# Mutating an antibody against an SH3b protein

The target was an SH3b domain-containing protein from Rhodobacterales: MLRHFLLASALAGVATLAGANDLDVPITENPYRDCEAAWYSIGQVQGLNPDGDGFLSVRSGPGSHFRKLDEVYNGDRLTIYEARGDWFGVVYRDDGSDFGCSTTPRPLPYRFKGWVHRNWVRVLDIG

The starting antibody Fv, numbered sequentially along each chain, was: VH: EVKLLESGPGLVQPSQTLSLTCTVSGFSLTSYTVSWVRQPPGKGLEWIAAIYFDGETEYNSALKSRLSINRDTSKSQVFLKMNSLQTEDTAIYFCTRYKFLLGLVYWGPGTMVTVSS VL: DIQMTQSPPSLSASLGDKVTITCQASQDVNYNVAWYQQKPGKAPRQLIRYADNLALGTPSRFSGSGSGRDFSFSISNVASEDIASYYCLQFEEPFTFGAGTKLEIK

Predicted starting complex, target first:
């Protein structure tokens, strides 16, 4: 099904060639004084066709032409720190680290971060 | 559970100062932005002021000269003052909470303010 | 300040109709638009946020679309409980409501 692979097919080879975990476009964590105050929201991946490959590409920047870094699946929870156009900057997996809160804007320090297309992410009313 | 509750004087006279309090529970004021929105009888919603999680404030430009928003984070209270009241300031006043991507989801029930001689 | 021009100011519909309400922003607000239903004597209830994301408990017959400056909100299969006023909100900078749309059932 074309909709299963609209973003991934052209860029999958690029992501494997680059092999980098670094983002081409950094995700900015907003400043706050309290970890509860994080300028983030919780999203959940949904609407992927279970009969296809069933994944949403995680990319190095906010666009389908950026390197593919990883995949997420229906039901996966994402922490959304930034939005640019049609893309969310997210942390998509716990790496066991805790960098605490920042009082100034900073590049997101977590390992499992990247950009995902908003069409397959429902923003949850949590917190 | 997130809750917001407005309280105010009900009836005030023209030229007086309105003082409203929004008492919140289930979240910290240092974590979220709180806004005031009003609605005159039979009319639409009008945003009037916000106090951000870091204490910065913004006001509706048409009302800014008459407005002051403050908070006491230790008491979980947000305060709105409006000077030089006119009968046109008669409205239900709501407080509501902002969150990134969500907008204004949680609302208080509102408090009616009538400005009349 | 960002202006939100909402149309139409009122609608009259039959049960089962589809209705559409629009909002136009005076400048780019990305996807930072929400839609509210308000019944008399009640606080507004958010139905849709981030242009097209359904809020918890919103029936699937409600939908939103748009980005940038032009936004639409639709109710398919209008029911009697949909009698209300509807408002758009931009929350890009800082907050502006549309003037509202009153929906009545004939």

Nothing here was measured; every structure and outcome is a prediction.

## Mutant 1: light Tyr31

The first mutation was light tyrosine 31 to glutamate. The tyrosine lay against target Gly85, Asp86 and Arg118 and hydrogen-bonded to Asp86.

The predicted effect was negative, so the starting design remained the template. Glu31 kept only the Gly85 contact, probably because it lacked the ring and brought a negative charge near an aspartate.

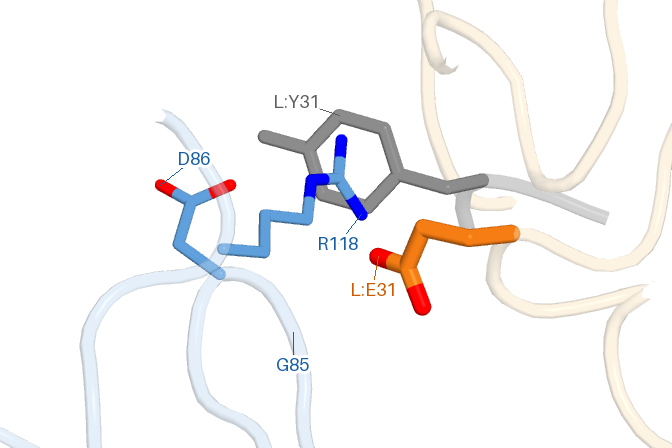
Light tyrosine 31 (gray) to glutamate (orange), with target Gly85, Asp86 and Arg118 in blue. These views use one predicted model apiece and draw its polar contacts as dashes; only those that persist from model to model count as bonds in the text.

## Mutant 2: heavy Leu101 and light Asp52

Heavy leucine 101 to isoleucine came with light aspartate 52 to tryptophan. The leucine touched target Ile80, Phe88 and Val123, while the aspartate formed a salt bridge with target Arg118.

This mutant was predicted to bind far more weakly, and the complex could not be modelled reliably. Either the lost charge pair or a poorer fit on the hydrophobic patch could have been responsible.

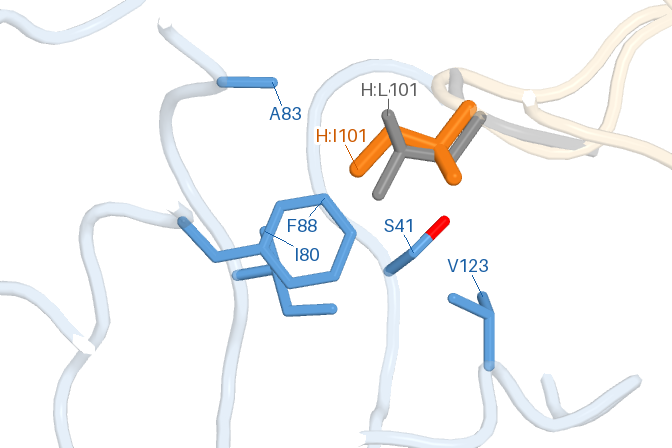
Heavy leucine 101 to isoleucine, beside target Ile80, Phe88 and Val123.

## Mutant 3: heavy Phe100 and light Tyr31

Next came heavy phenylalanine 100 to serine and light tyrosine 31 to alanine. Phe100 sat among target Trp39, Tyr40, Ile80, Tyr81 and Glu82, its backbone bonded to target Ser41. Tyr31 covered target Gly85, Asp86 and Arg118.

The pair was predicted to be very harmful, and no dependable binding arrangement emerged. Removing both rings presumably cost much of the buried surface, though their shares could not be separated.

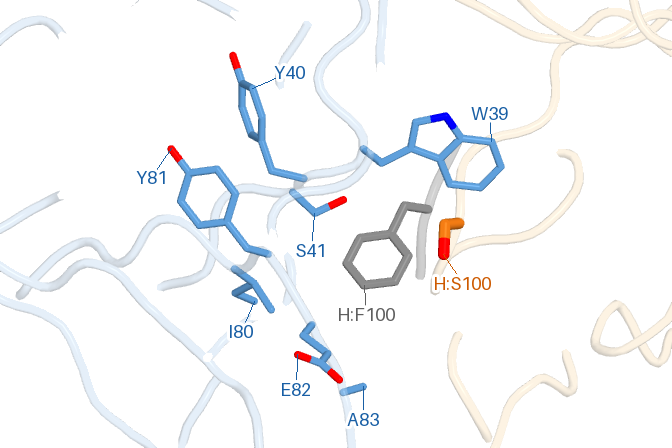
Heavy phenylalanine 100 to serine, overlaid on the template's pose, with target Trp39, Tyr40, Ile80 and Tyr81.

## Mutant 4: light Asn53

Light asparagine 53 to valine replaced a side chain that hydrogen-bonded to the backbone of target Val123.

A much weaker binder was expected, and its placement on the target was uncertain. Valine's side chain cannot form that bond, which suggested that the polar contact mattered.

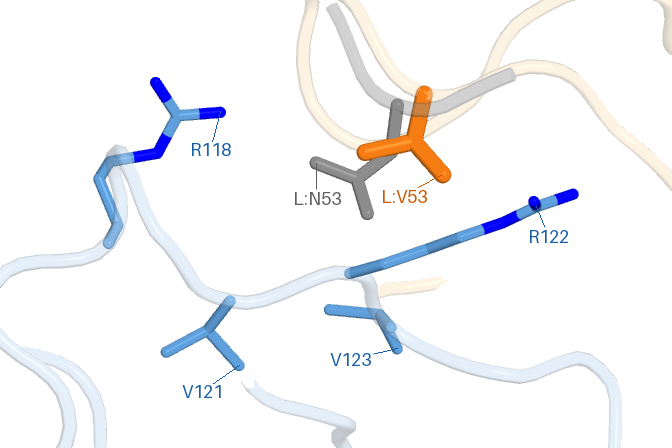
Light asparagine 53 to valine, near target Val121, Arg122 and Val123.

## Mutant 5: heavy Phe53 and Tyr98

Heavy phenylalanine 53 to tyrosine accompanied heavy tyrosine 98 to leucine. Phe53 rested on target Tyr32 and Trp39; Tyr98 had no consistent target contact.

The combination was predicted to bind more weakly. Tyr53 met target Asp34 instead, and heavy Arg97 lost its hydrogen bond to the backbone of target Gly127. The hydroxyl may have favored more polar neighbors, or Leu98 may have reshaped CDR-H3.

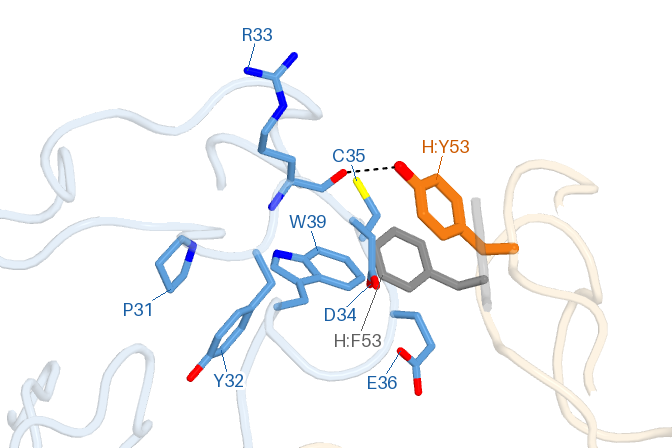
Heavy phenylalanine 53 to tyrosine, with target Tyr32, Asp34 and Trp39.

## Mutant 6: heavy Phe100 and light Asp52

Heavy phenylalanine 100 to lysine was paired with light aspartate 52 to asparagine. The ring had occupied the patch around target Trp39 and Ile80, and the acid had engaged target Arg118.

The predicted effect was strongly negative. No trustworthy complex was obtained, but placing a charge on a largely hydrophobic surface and removing a salt bridge were both plausible causes.

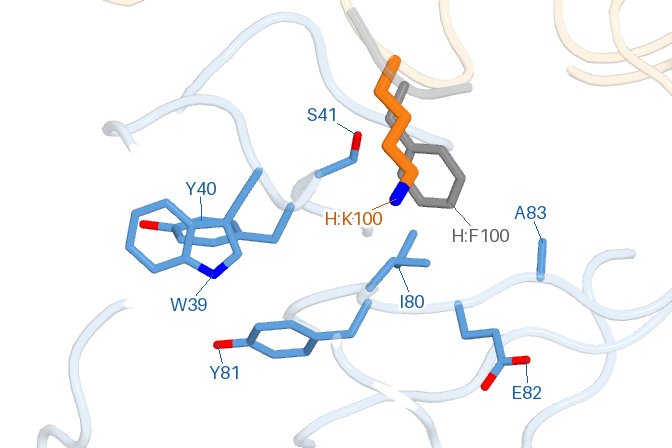
Heavy phenylalanine 100 to lysine, among target Trp39, Tyr40, Ile80 and Tyr81.

## Mutant 7: heavy Tyr106

Heavy tyrosine 106 to phenylalanine removed the hydroxyl from a residue that touched and hydrogen-bonded to target Asp125.

The mutation was predicted to be harmless, but was not kept. Phe106 made no lasting target contact, so the tyrosine's interaction had apparently contributed little.

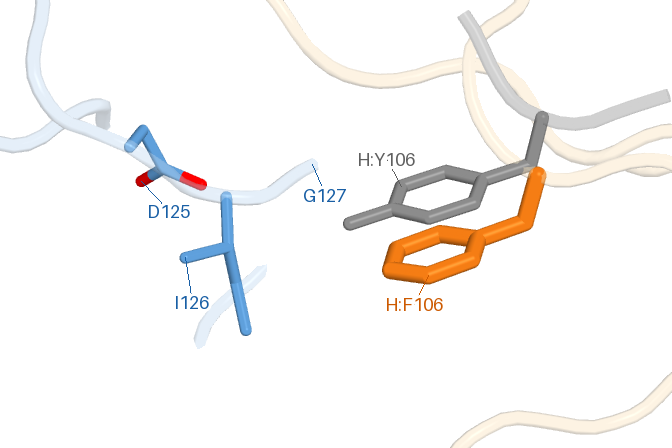
Heavy tyrosine 106 to phenylalanine, near target Asp125, Ile126 and Gly127.

## Mutant 8: light Arg49 and Phe91

This mutant combined light arginine 49 to proline with light phenylalanine 91 to tyrosine. Arg49, a framework residue, hydrogen-bonded to the backbone of target Val123; Phe91 had no regular target partner.

It was predicted to bind more tightly and became the template. Neither new residue contacted the target consistently. However, heavy Tyr32 now touched target Ala38 and light Asn53 settled against target Val123, while light Tyr31 left target Gly85. The benefit seemed indirect and could not be assigned to either mutation alone.

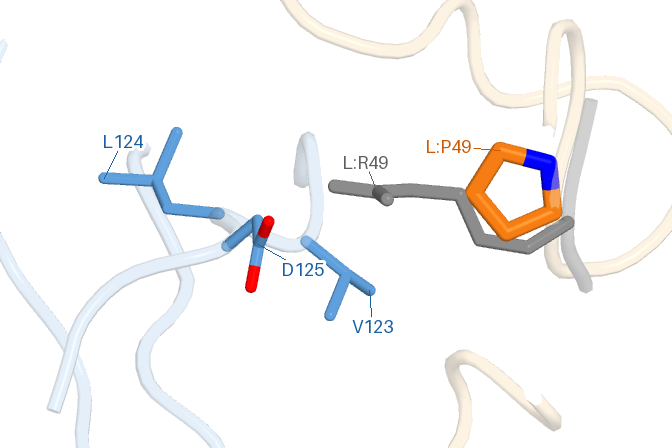
Light arginine 49 to proline, beside target Val123, Leu124 and Asp125.

## Mutant 9: heavy Leu102 and light Glu92

Heavy leucine 102 to valine came with light glutamate 92 to alanine. The leucine contacted target Val123 and Asp125, whereas the glutamate only grazed target Leu2.

Together they were predicted to be harmful. The antibody shifted, Val102 reached only Asp125, and heavy Tyr106 lost its hydrogen bond to that aspartate. Valine may have been too short to span both target residues.

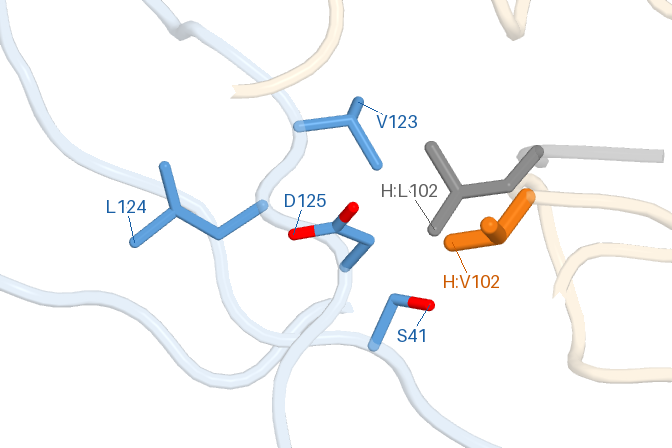
Heavy leucine 102 to valine, with target Val123 and Asp125.

## Mutant 10: heavy Tyr52 and Phe53

Two neighbors changed: heavy tyrosine 52 to histidine and heavy phenylalanine 53 to tryptophan. In this template, Tyr52 touched target Arg3, and Phe53 touched target Ala38 and Trp39.

The predicted effect was neutral, and the template stayed. His52 had no stable target contact, Trp53 met target Pro31, Tyr32 and Trp39, and heavy Thr30 reached target Arg33. Gains and losses may have cancelled.

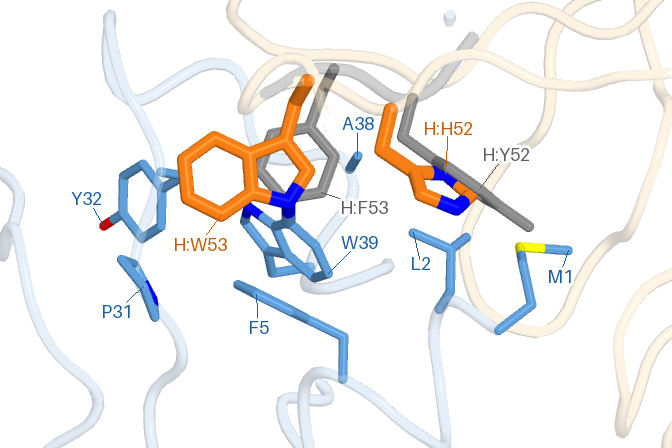
Heavy tyrosine 52 to histidine and phenylalanine 53 to tryptophan, with target Pro31, Tyr32, Ala38 and Trp39.

## Mutant 11: heavy Tyr106

Heavy tyrosine 106 to arginine again replaced the hydrogen-bond partner of target Asp125.

This mutant was expected to be a stronger binder and became the template. Arg106 formed a salt bridge with Asp125, and light Asn53 gained a hydrogen bond to the backbone of target Val121. Since tyrosine and phenylalanine had been interchangeable here, the positive charge was the likely advantage.

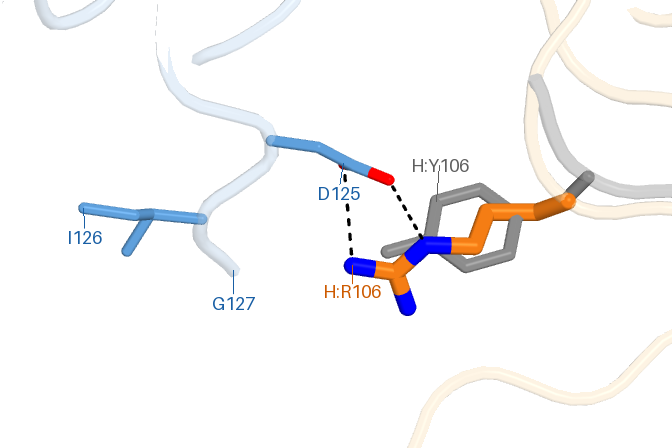
Heavy tyrosine 106 to arginine, near target Asp125, Ile126 and Gly127.

## Mutant 12: heavy Phe100 and light Tyr50

Heavy phenylalanine 100 to methionine accompanied light tyrosine 50 to phenylalanine. Phe100 held its earlier contacts plus a backbone hydrogen bond with target Ala38. Tyr50 lay against target Phe88 and Arg118, its backbone bonded to the latter.

Binding was predicted to weaken. Phe50 preserved the tyrosine's contacts, but Met100 lost Trp39, Ile80 and the bond to Ala38. A flexible chain probably covered this patch less well than a flat ring, although the missing hydroxyl could also have mattered.

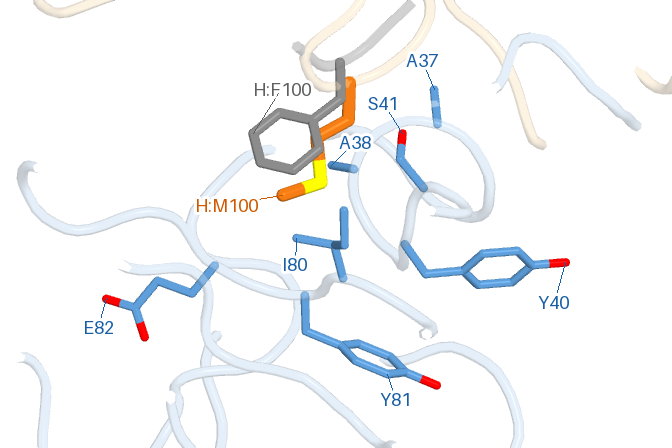
Heavy phenylalanine 100 to methionine, among target Ala38, Tyr40, Ile80 and Tyr81.

## Mutant 13: heavy Ser31

Heavy serine 31 to histidine enlarged a residue that touched target Glu36 and shared a backbone hydrogen bond with target Ala38.

Predicted binding was about the same, and the mutation was set aside. His31 merely brushed target Cys35 and Glu36. Heavy Phe100 lost contacts with target Ala38, Trp39 and Tyr40, perhaps offset by heavy Phe53 reaching target Arg33 and Cys35.

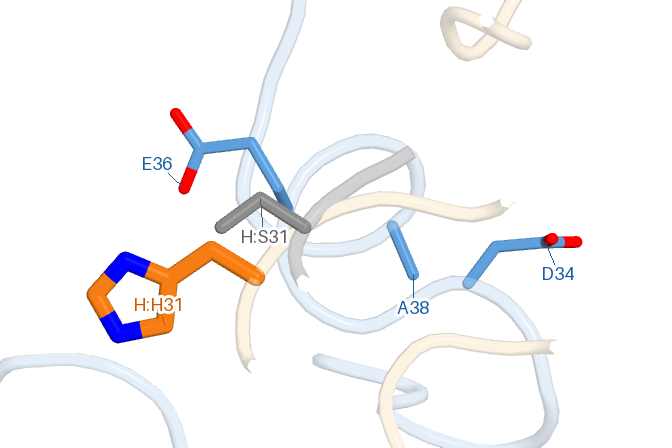
Heavy serine 31 to histidine, beside target Asp34, Glu36 and Ala38.

## Mutant 14: heavy Leu101 and light Leu54

Heavy leucine 101 to phenylalanine was combined with light leucine 54 to tyrosine. Leu101 nestled against target Ile80, Phe88 and Val123, and the Leu54 backbone hydrogen-bonded to target Arg122.

The pair was predicted to be very harmful. The antibody moved, and Tyr54 lost that bond. Phe101 traded Val123 for target Glu82 and Ala83, while heavy Phe100 lost target Ile80, Tyr81 and Glu82. The new ring may have crowded out its neighbor.

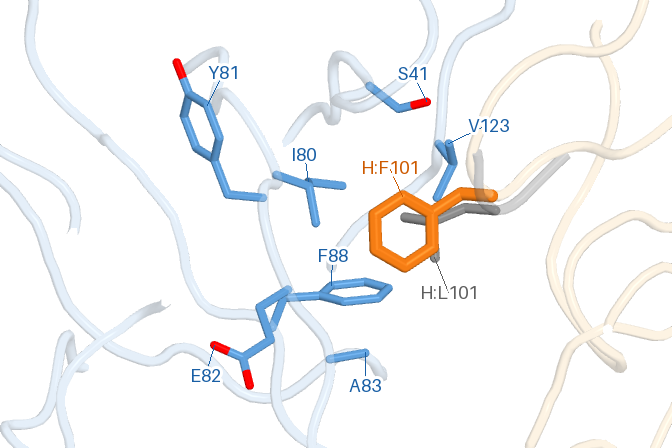
Heavy leucine 101 to phenylalanine, with target Ile80, Glu82, Ala83, Phe88 and Val123.

## Mutant 15: heavy Leu102 and light Tyr50

Here the mutations were heavy leucine 102 to glutamine and light tyrosine 50 to threonine. The leucine touched target Val123 and Asp125, the tyrosine target Phe88 and Arg118.

A weaker binder was expected. Gln102 hydrogen-bonded to target Ser41 and the backbone of target Leu124, and Thr50 to Arg118. But position 50 no longer covered Phe88, and heavy Ser31 lost its bond with target Ala38. Polar groups must shed water to pair up, so the new bonds may not have repaid the lost packing.

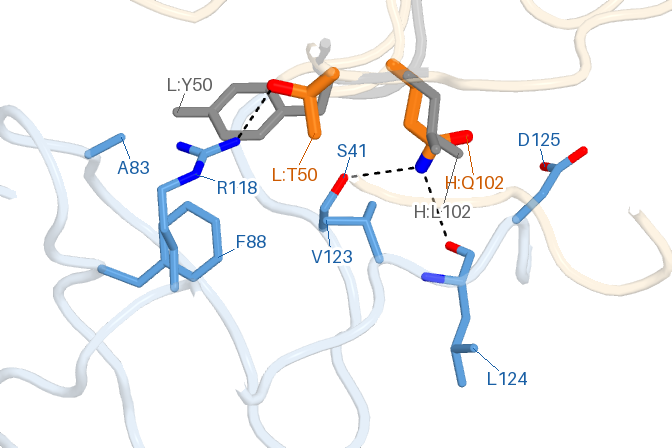
Heavy leucine 102 to glutamine and light tyrosine 50 to threonine, with target Ser41, Phe88, Arg118 and Leu124.

## Mutant 16: heavy Asp54

Heavy aspartate 54 to isoleucine altered a residue that only skimmed target Tyr32.

It was predicted to be harmless and was not carried forward. Ile54 made glancing contact with target Asp34, although heavy Phe100 lost its contacts with target Ala38 and Trp39. Position 54 was probably too peripheral for its chemistry to matter much.

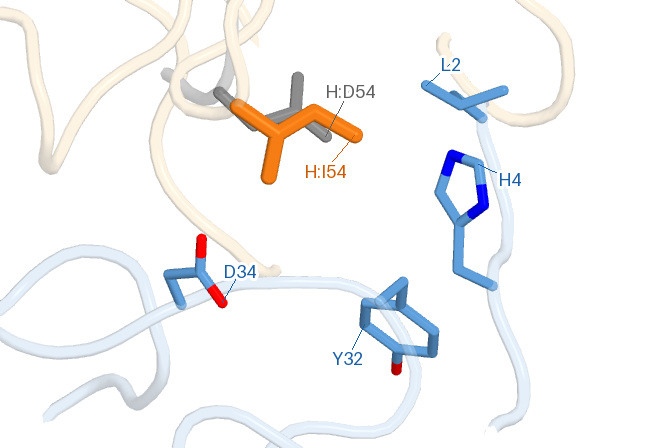
Heavy aspartate 54 to isoleucine, near target Tyr32 and Asp34.

## Mutant 17: heavy Lys99 and Arg106

Heavy lysine 99 to aspartate came with heavy arginine 106 to histidine. The lysine hydrogen-bonded to the backbone of target Tyr40, and the arginine paired with target Asp125.

The predicted effect was strongly negative. Asp99 sat close to Asp125, His106 offered a hydrogen bond in place of the salt bridge, and heavy Ser31 and Phe100 lost their bonds with target Ala38. Repulsion between the acids probably compounded the lost attraction.

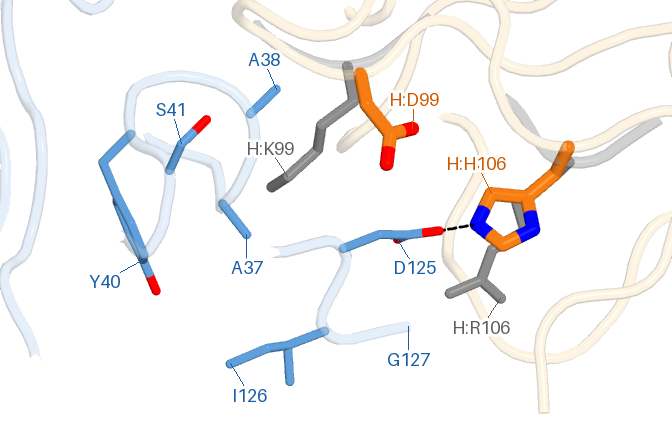
Heavy lysine 99 to aspartate and arginine 106 to histidine, with target Ala38, Tyr40 and Asp125.

## The final design

Mutant 11 was the best design, carrying light arginine 49 to proline, light phenylalanine 91 to tyrosine and heavy tyrosine 106 to arginine. It was predicted to bind far more tightly than the start, with a confidently modelled interface.

Its sequence was: VH: EVKLLESGPGLVQPSQTLSLTCTVSGFSLTSYTVSWVRQPPGKGLEWIAAIYFDGETEYNSALKSRLSINRDTSKSQVFLKMNSLQTEDTAIYFCTRYKFLLGLVRWGPGTMVTVSS VL: DIQMTQSPPSLSASLGDKVTITCQASQDVNYNVAWYQQKPGKAPRQLIPYADNLALGTPSRFSGSGSGRDFSFSISNVASEDIASYYCLQYEEPFTFGAGTKLEIK

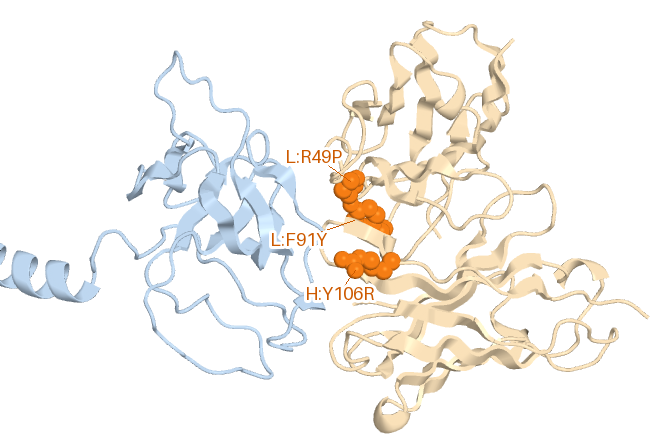
The final complex, with the target pale blue, the antibody pale orange and the mutated side chains as orange spheres.

## What this target wants

The predictions favored a hydrophobic CDR-H3 tip: an aromatic ring at heavy 100 for the patch around target Trp39 and Ile80, and leucines at heavy 101 and 102 beside target Val123. Around it, they favored complementary charges, with heavy Arg106 facing target Asp125 and light Asp52 facing target Arg118. The evidence for the tip and Asp52 came only from double mutants.

On the light chain, single mutations supported Tyr31 against target Asp86 and a hydrogen-bonding Asn53 along the target backbone. Light Pro49 and Tyr91 were predicted to help as a pair, and a ring at light 50 seemed preferable over target Phe88. Heavy 31, 52 and 54 tolerated the changes tried.

The predictions argued against acids near target Asp86 or Asp125, a nonpolar side chain at light 53, and shrinking, enlarging or charging the hydrophobic tip.